User: The target is a Nudix hydrolase domain-containing protein.

Target sequence: MTDVFSAGVLLYRRGEAGIEVLLGHMGGPLWAKKDASAWSIPKGEYRPDEEAARAAAAREFTEELGLPAPGGDWVELGDVRYGSGGRRKTLTVWAAEGDLNPDEIVPGTFDMEWPPRSGKIAAFPEIDRAAWFDPLTAQDKLGKGQRPFLTRLTEHLG

Starting binder: EFTITIRASRDPGSDRIQYEVELRDRDTGESVVARMSGSARSRRSRRLRRIAEVAILLALILRDDERRREALREIFRLFGPDDDELFDAFLR

Modelled complex:
Amino acid sequence: MTDVFSAGVLLYRRGEAGIEVLLGHMGGPLWAKKDASAWSIPKGEYRPDEEAARAAAAREFTEELGLPAPGGDWVELGDVRYGSGGRRKTLTVWAAEGDLNPDEIVPGTFDMEWPPRSGKIAAFPEIDRAAWFDPLTAQDKLGKGQRPFLTRLTEHLG
Amino acid sequence: EFTITIRASRDPGSDRIQYEVELRDRDTGESVVARMSGSARSRRSRRLRRIAEVAILLALILRDDERRREALREIFRLFGPDDDELFDAFLR
Repeated sequence: MTDVFSAGVLLYRRGEAGIEVLLGHMGGPLWAKKDASAWSIPKGEYRPDEEAARAAAAREFTEELGLPAPGGDWVELGDVRYGSGGRRKTLTVWAAEGDLNPDEIVPGTFDMEWPPRSGKIAAFPEIDRAAWFDPLTAQDKLGKGQRPFLTRLTEHLG
Repeated sequence: EFTITIRASRDPGSDRIQYEVELRDRDTGESVVARMSGSARSRRSRRLRRIAEVAILLALILRDDERRREALREIFRLFGPDDDELFDAFLR
């Protein structure tokens, strides 16, 4: 069994109509026309024997969005585990209160041949946009495996 | 029946790995191929996710519905246990 570990930051803020969370929309041609289940908490892989999960969450937030991770005290929301067979993925998420302007993200890029069979290599952002959502809307936006973190956040904030 | 072949190469001195992803119908001999590249410093699972995404895109250009579904099932069989997010978005 091979384990893969990821860590992420669920950034939230208190808006006029209540709590909002920041999600990033996955980039590239496969995701371009999808909205439901096409958004993610900023996250990334780390090796637990080389880096603490909270440190990895902060590093990956900045790597994915190009913006500083929020300061202050973070609340651990725990983990979700998914995958099957010979591989298992564990995602650990912290809640952090803060604000950011989604228009200011500077995401990393990846390359792939596009259009199909064209021979042309194009670059795409890893996260092609970010947005704030209320938690109920965010349930539809997130992939199914990440949805428990929304419940855990709202229960913590009471 | 489909097979998926990934060929990787790296130019001397380069930090990038070049990938060629081929989806081949063993019954007809037809194949579709796409290229991608990534940093040699990126995590293996991130590279595998991109390879799976490229394979799905190749399957989606197949015009025959039955062949397209067969190709997607093979992609899921090979990559699905390792990337539940991708599975949830495209194969459920």

Reply: All structures and outcomes here are computed predictions about the binding interface, not measurements.

User: The first candidate is Ala34Ile, in the binder's third strand, where alanine only grazes target Glu113. Is predicted binding lower or higher?

Reply: Higher. Ile34 rests against target Met112, and the larger hydrophobic side chain probably covers nonpolar surface that alanine cannot reach. This becomes the incumbent.

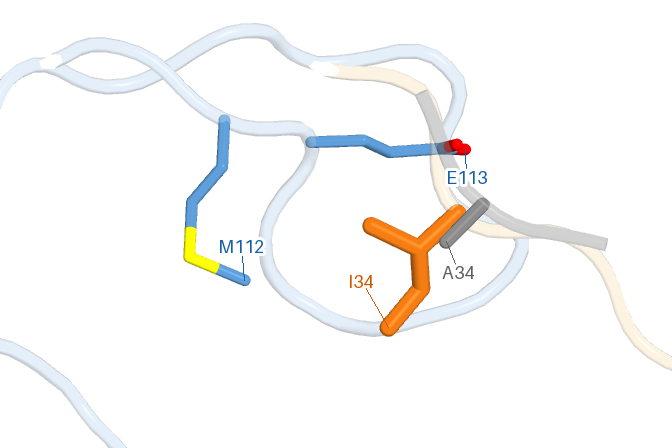
Ala34Ile beside target Met112 and Glu113, with the old side chain gray, the new one orange and target residues blue. Each close-up shows one of several predicted models, with close polar atoms joined by dashes; a bond that most other predictions lack is treated as absent in the text.

User: Binder Arg16 forms a salt bridge with target Asp111, Arg43 lies against target Glu45 near Arg59, and Leu57 contacts target Pro29, Leu30, Met112 and Trp114. How does predicted affinity change with Arg16Lys + Arg43Tyr + Leu57Phe?

Reply: It falls. Lys16 keeps the bridge and Tyr43 meets target Glu45 and Arg47, but Phe57 loses Met112. The rigid ring may fit that hydrophobic patch poorly, though any of the mutations could be responsible.

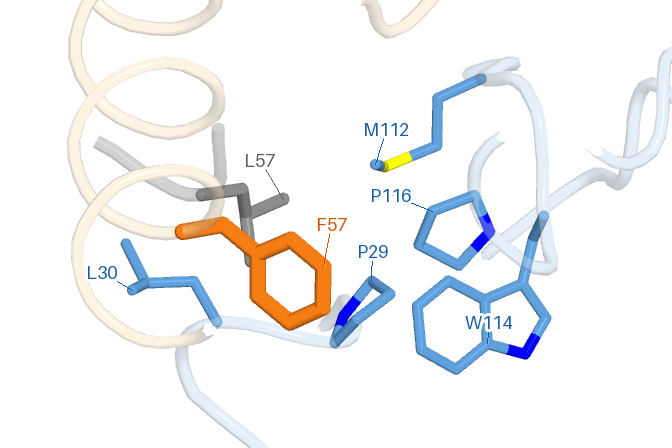
Leu57Phe among target Pro29, Leu30, Met112 and Trp114.

User: Binder Arg44 sits near the like-charged target Arg87, and Glu85, in the third helix, brushes target Tyr82 and Gln146. Is Arg44Tyr + Glu85Arg predicted to bind worse than the incumbent?

Reply: Yes, it is worse. Tyr44 finds no lasting partner. Arg85 reaches target Met26 and Trp31 and hydrogen-bonds to Ser40, but brings its positive charge near target Lys43. That repulsion may contribute.

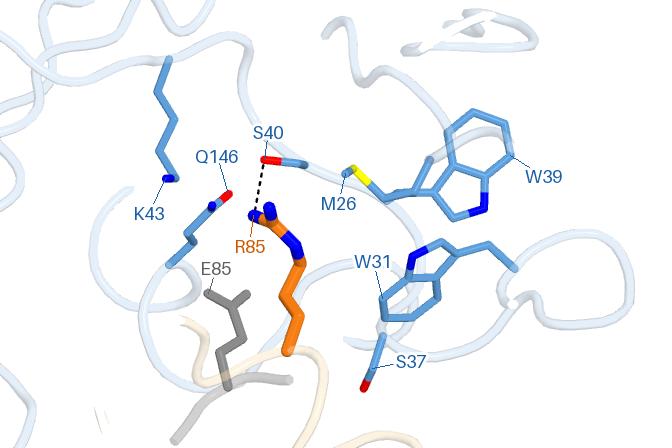
Glu85Arg near target Met26, Trp31, Ser40 and Lys43.

User: Binder Arg35 makes backbone hydrogen bonds and a salt bridge with target Glu113. Ser42, in a loop, has no regular partner, while Asp82 pairs with target Arg87 and bonds through its backbone to Lys89. In what direction, if any, would Arg35Pro + Ser42Arg + Asp82Ala move predicted binding?

Reply: Upward. Pro35 keeps the backbone pairing with Glu113 and lies against it, Ala82 keeps the Lys89 bond, and Arg42 gains a salt bridge with target Glu126. The new charge pair and a stiffer strand may outweigh the lost bridges, but no mutation can be credited alone. All three join the incumbent.

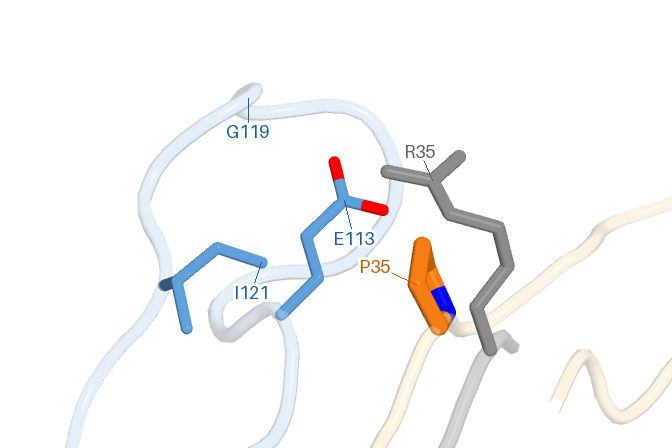
Arg35Pro beside target Glu113.

User: Leu57, in the binder's first helix, now touches target Pro29, Leu30 and Trp114. How does Leu57Ala rate for predicted binding?

Reply: Harmful, most likely. Ala57 retains Leu30 and Trp114 but loses Pro29. Although binder Leu58 picks up target Pro116, a methyl group probably leaves the patch underfilled.

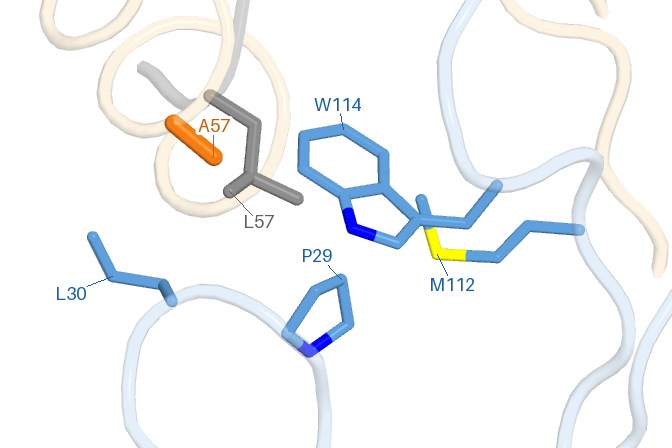
Leu57Ala facing target Pro29, Leu30, Met112 and Trp114.

User: Pro81, in the binder's second helix, leans against target Arg87. Is modelled binding lower or higher after Pro81Tyr?

Reply: Neither; it is essentially the same. Tyr81 also leans on Arg87, so the ring seems to supply an equivalent contact. The incumbent keeps proline.

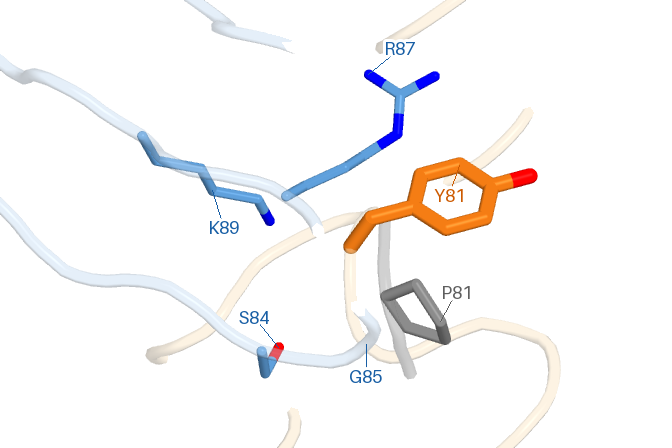
Pro81Tyr near target Arg87 and Lys89.

User: Binder Arg42 forms a salt bridge with target Glu126. Describe the change in predicted affinity from Arg42Lys.

Reply: It holds about steady. Lys42 preserves the bridge, although binder Arg46 loses a contact with target Glu64. Either positive side chain appears to suit this acidic spot, and arginine stays.

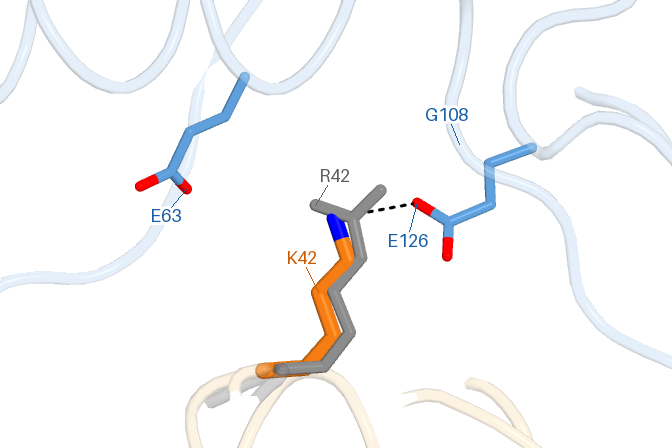
Arg42Lys near target Glu63 and Glu126.

User: Binder Leu60 grazes target Leu30, Ala82 has its backbone bond to target Lys89, and Glu85 hydrogen-bonds to target Tyr82. Is Leu60Asp + Ala82Ser + Glu85Ala expected to bind worse than the incumbent?

Reply: Yes, much worse. Ser82 keeps the backbone bond, but Asp60 has no stable contact, and Ala85 gives up Tyr82 for faint contacts that include target Met26 and Trp31. Losing that hydrogen bond could be costly, as could placing a charge beside a hydrophobic patch.

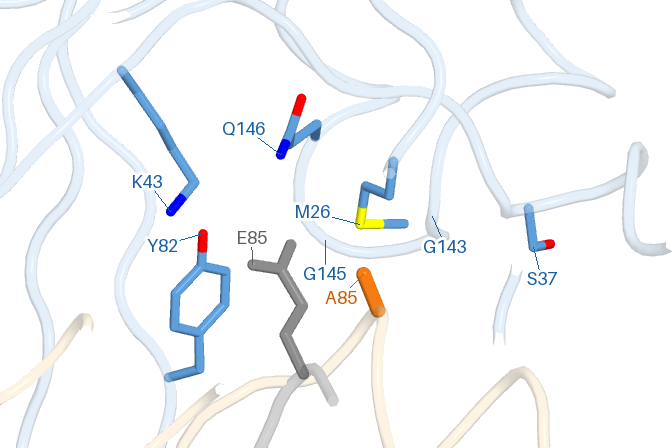
Glu85Ala near target Met26, Lys43 and Tyr82.

User: The binder's Ser37 pairs backbone to backbone with target Asp111 and makes another hydrogen bond to it, while Pro81 touches target Arg87. Which way, if any, does Ser37Ala + Pro81Thr move computed binding?

Reply: Sharply downward. The binder cannot be placed reliably on the target, so its new contacts are unknown. Position 81 tolerates tyrosine, which casts some suspicion on losing the serine hydroxyl, but threonine could also be responsible.

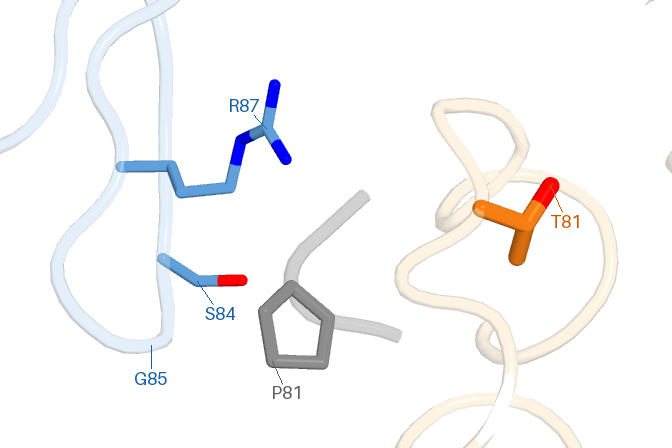
Pro81Thr, overlaid on the incumbent's pose, near target Ser84, Gly85 and Arg87.

User: Met36, in the binder's third strand, rests on target Met112, and Arg73, in its second helix, makes no sustained target contact. Rate Met36Phe + Arg73Ala for predicted binding.

Reply: Beneficial, most likely. Phe36 stays on Met112 and binder Leu57 regains it, while Ala73 remains off the interface. Some contacts disappear, including binder Ser37's extra hydrogen bond to target Asp111. The aromatic ring may tighten the cluster around Met112, though Arg73Ala could help indirectly. Both mutations enter the incumbent.

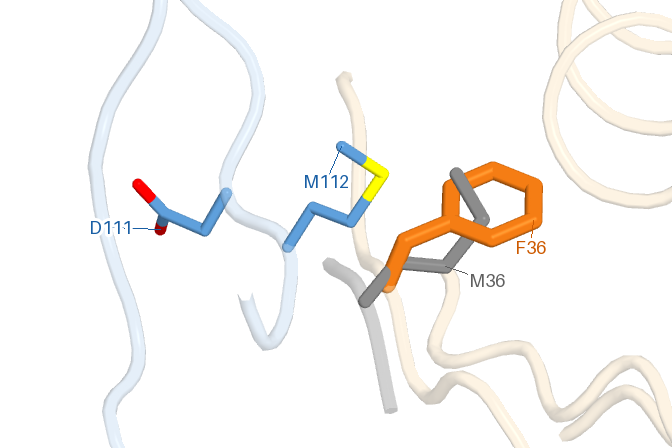
Met36Phe beside target Asp111 and Met112.

User: In this incumbent, Leu57 touches target Pro29, Leu30, Met112 and Trp114. Is predicted binding lower or higher after Leu57Ala here?

Reply: Far lower. Ala57 keeps only Trp114. Binder Ile34 gains target Trp114 and Val54 gains Met112, yet these apparently cannot replace a leucine spanning the patch.

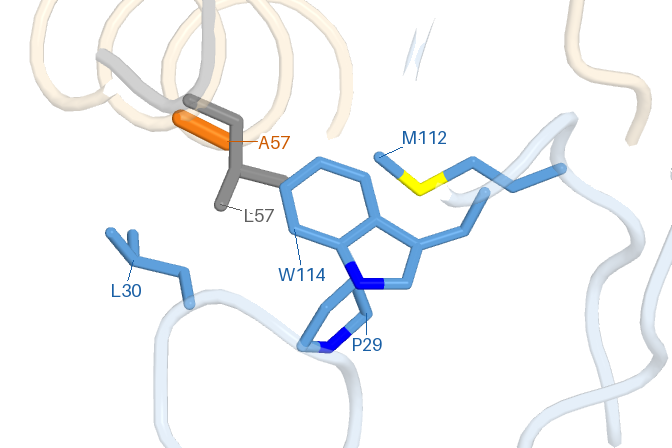
Leu57Ala with target Pro29, Leu30, Met112 and Trp114.

User: Binder Ile34 contacts target Met112 and Pro116, Glu85 bonds to target Tyr82, and Ala89 lies against target Trp31 and Ser37. What happens to predicted affinity with Ile34Val + Glu85Met + Ala89Val?

Reply: It falls steeply. Val34 only skims its neighbors, Met85 trades Tyr82 for a site including target Met26 and Trp31, and Val89 touches target Trp31 and Lys34. Looser packing at position 34 and the missing hydrogen bond are both plausible causes.

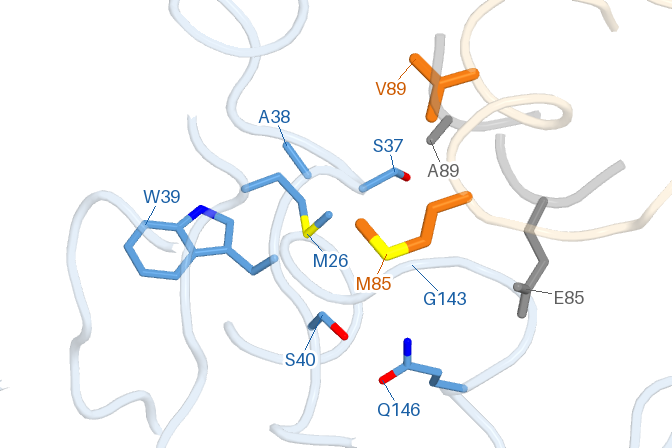
Glu85Met + Ala89Val near target Met26, Ser37, Ser40 and Gly143.

User: Ala8, in the binder's first strand, has no persistent target contact. Is Ala8Arg predicted to be worse at binding than the incumbent?

Reply: Yes, it is worse. Arg8 makes no lasting contact either, so the interface contacts do not explain the drop.

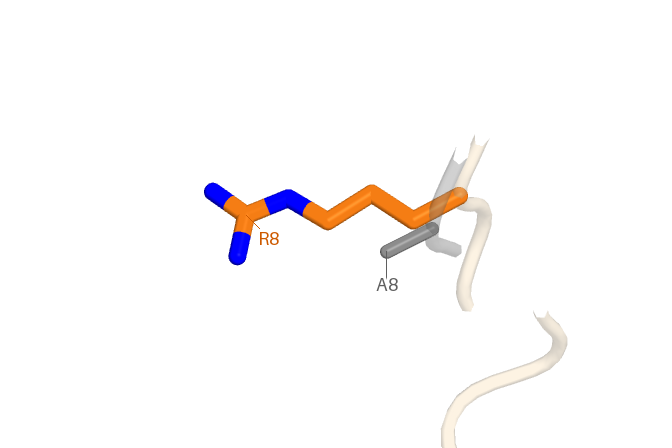
Ala8Arg, with no target residue close enough to draw.

User: Neither Ile17, in the binder's second strand, nor Gly80, in its second helix, consistently touches the target. Which way, if any, would Ile17Val + Gly80Arg shift expected binding?

Reply: Downward. Val17 stays off the interface and Arg80 just brushes target Ser84. The contacts offer little explanation, though the binder's own fold might be disturbed.

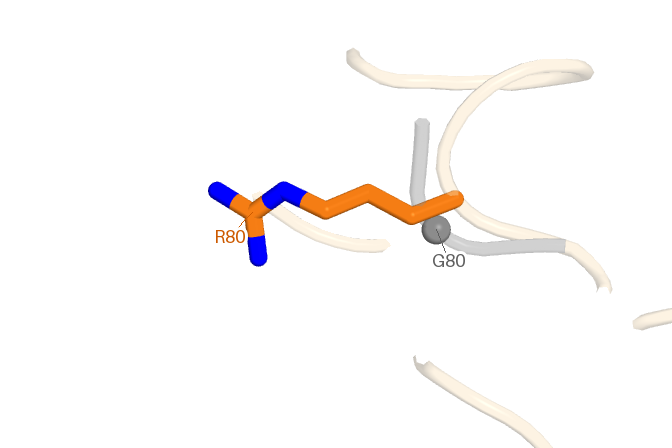
Gly80Arg, with no target residue within drawing range.

User: Binder Ser37 pairs with target Asp111's backbone, Leu57 spans its hydrophobic patch, and Phe90 contacts target Leu30 and Lys34. How does Ser37Asn + Leu57Val + Phe90Glu rate for modelled binding?

Reply: Very harmful, most likely. The binder shifts position. Asn37 only grazes target Phe110 and Asp111, Val57 and Glu90 have no stable partners, and binder Arg16 loses its bridge to Asp111. Weakening strand pairing and hydrophobic anchors together probably unseats it.

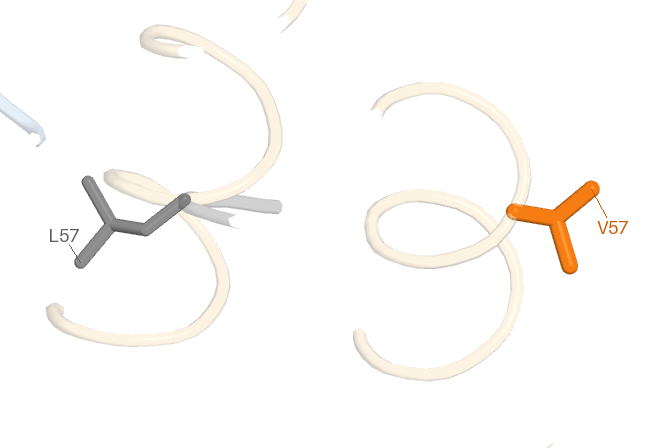
Leu57Val, with the earlier binder overlaid on the new pose and no target residue close enough to draw.

User: Which design is best overall?

Reply: The incumbent carrying Ala34Ile + Arg35Pro + Met36Phe + Ser42Arg + Arg73Ala + Asp82Ala. It is predicted to bind far better than the starting binder, with a confidently modelled interface.

Its sequence is: EFTITIRASRDPGSDRIQYEVELRDRDTGESVVIPFSGSARRRRSRRLRRIAEVAILLALILRDDERRREALAEIFRLFGPADDELFDAFLR

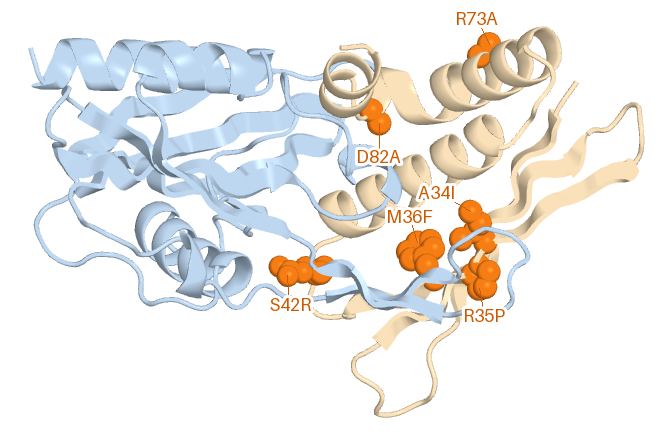
The final complex, with the target pale blue, the binder pale orange and side chains that differ from the start as orange spheres.

User: What does this target want from a binder?

Reply: The predictions favor well-fitted hydrophobic side chains over target Pro29, Leu30, Met112, Trp114 and Pro116. The clearest cases are leucine at binder position 57 and isoleucine at 34, each supported by a single mutation. Phe36 joins that cluster, while binder Glu53, Leu86, Ala89 and Phe90 cover target Trp31 or Leu30.

They also favor backbone pairing from binder Pro35 and Ser37 to target Glu113 and Asp111, with Arg16 bridging to Asp111. Arginine or lysine at binder position 42, alongside Arg46, suits the acidic area around target Glu126. Binder Glu85 supplies a hydrogen bond to target Tyr82, and position 81 accepts proline or tyrosine.

Above all, the predictions argue against shrinking Leu57. Replacing binder Ser37 or Glu85 also looks risky, although those mutations only appear in combinations. Even positions away from the target need care, since Ala8Arg lowers predicted binding without forming a lasting contact.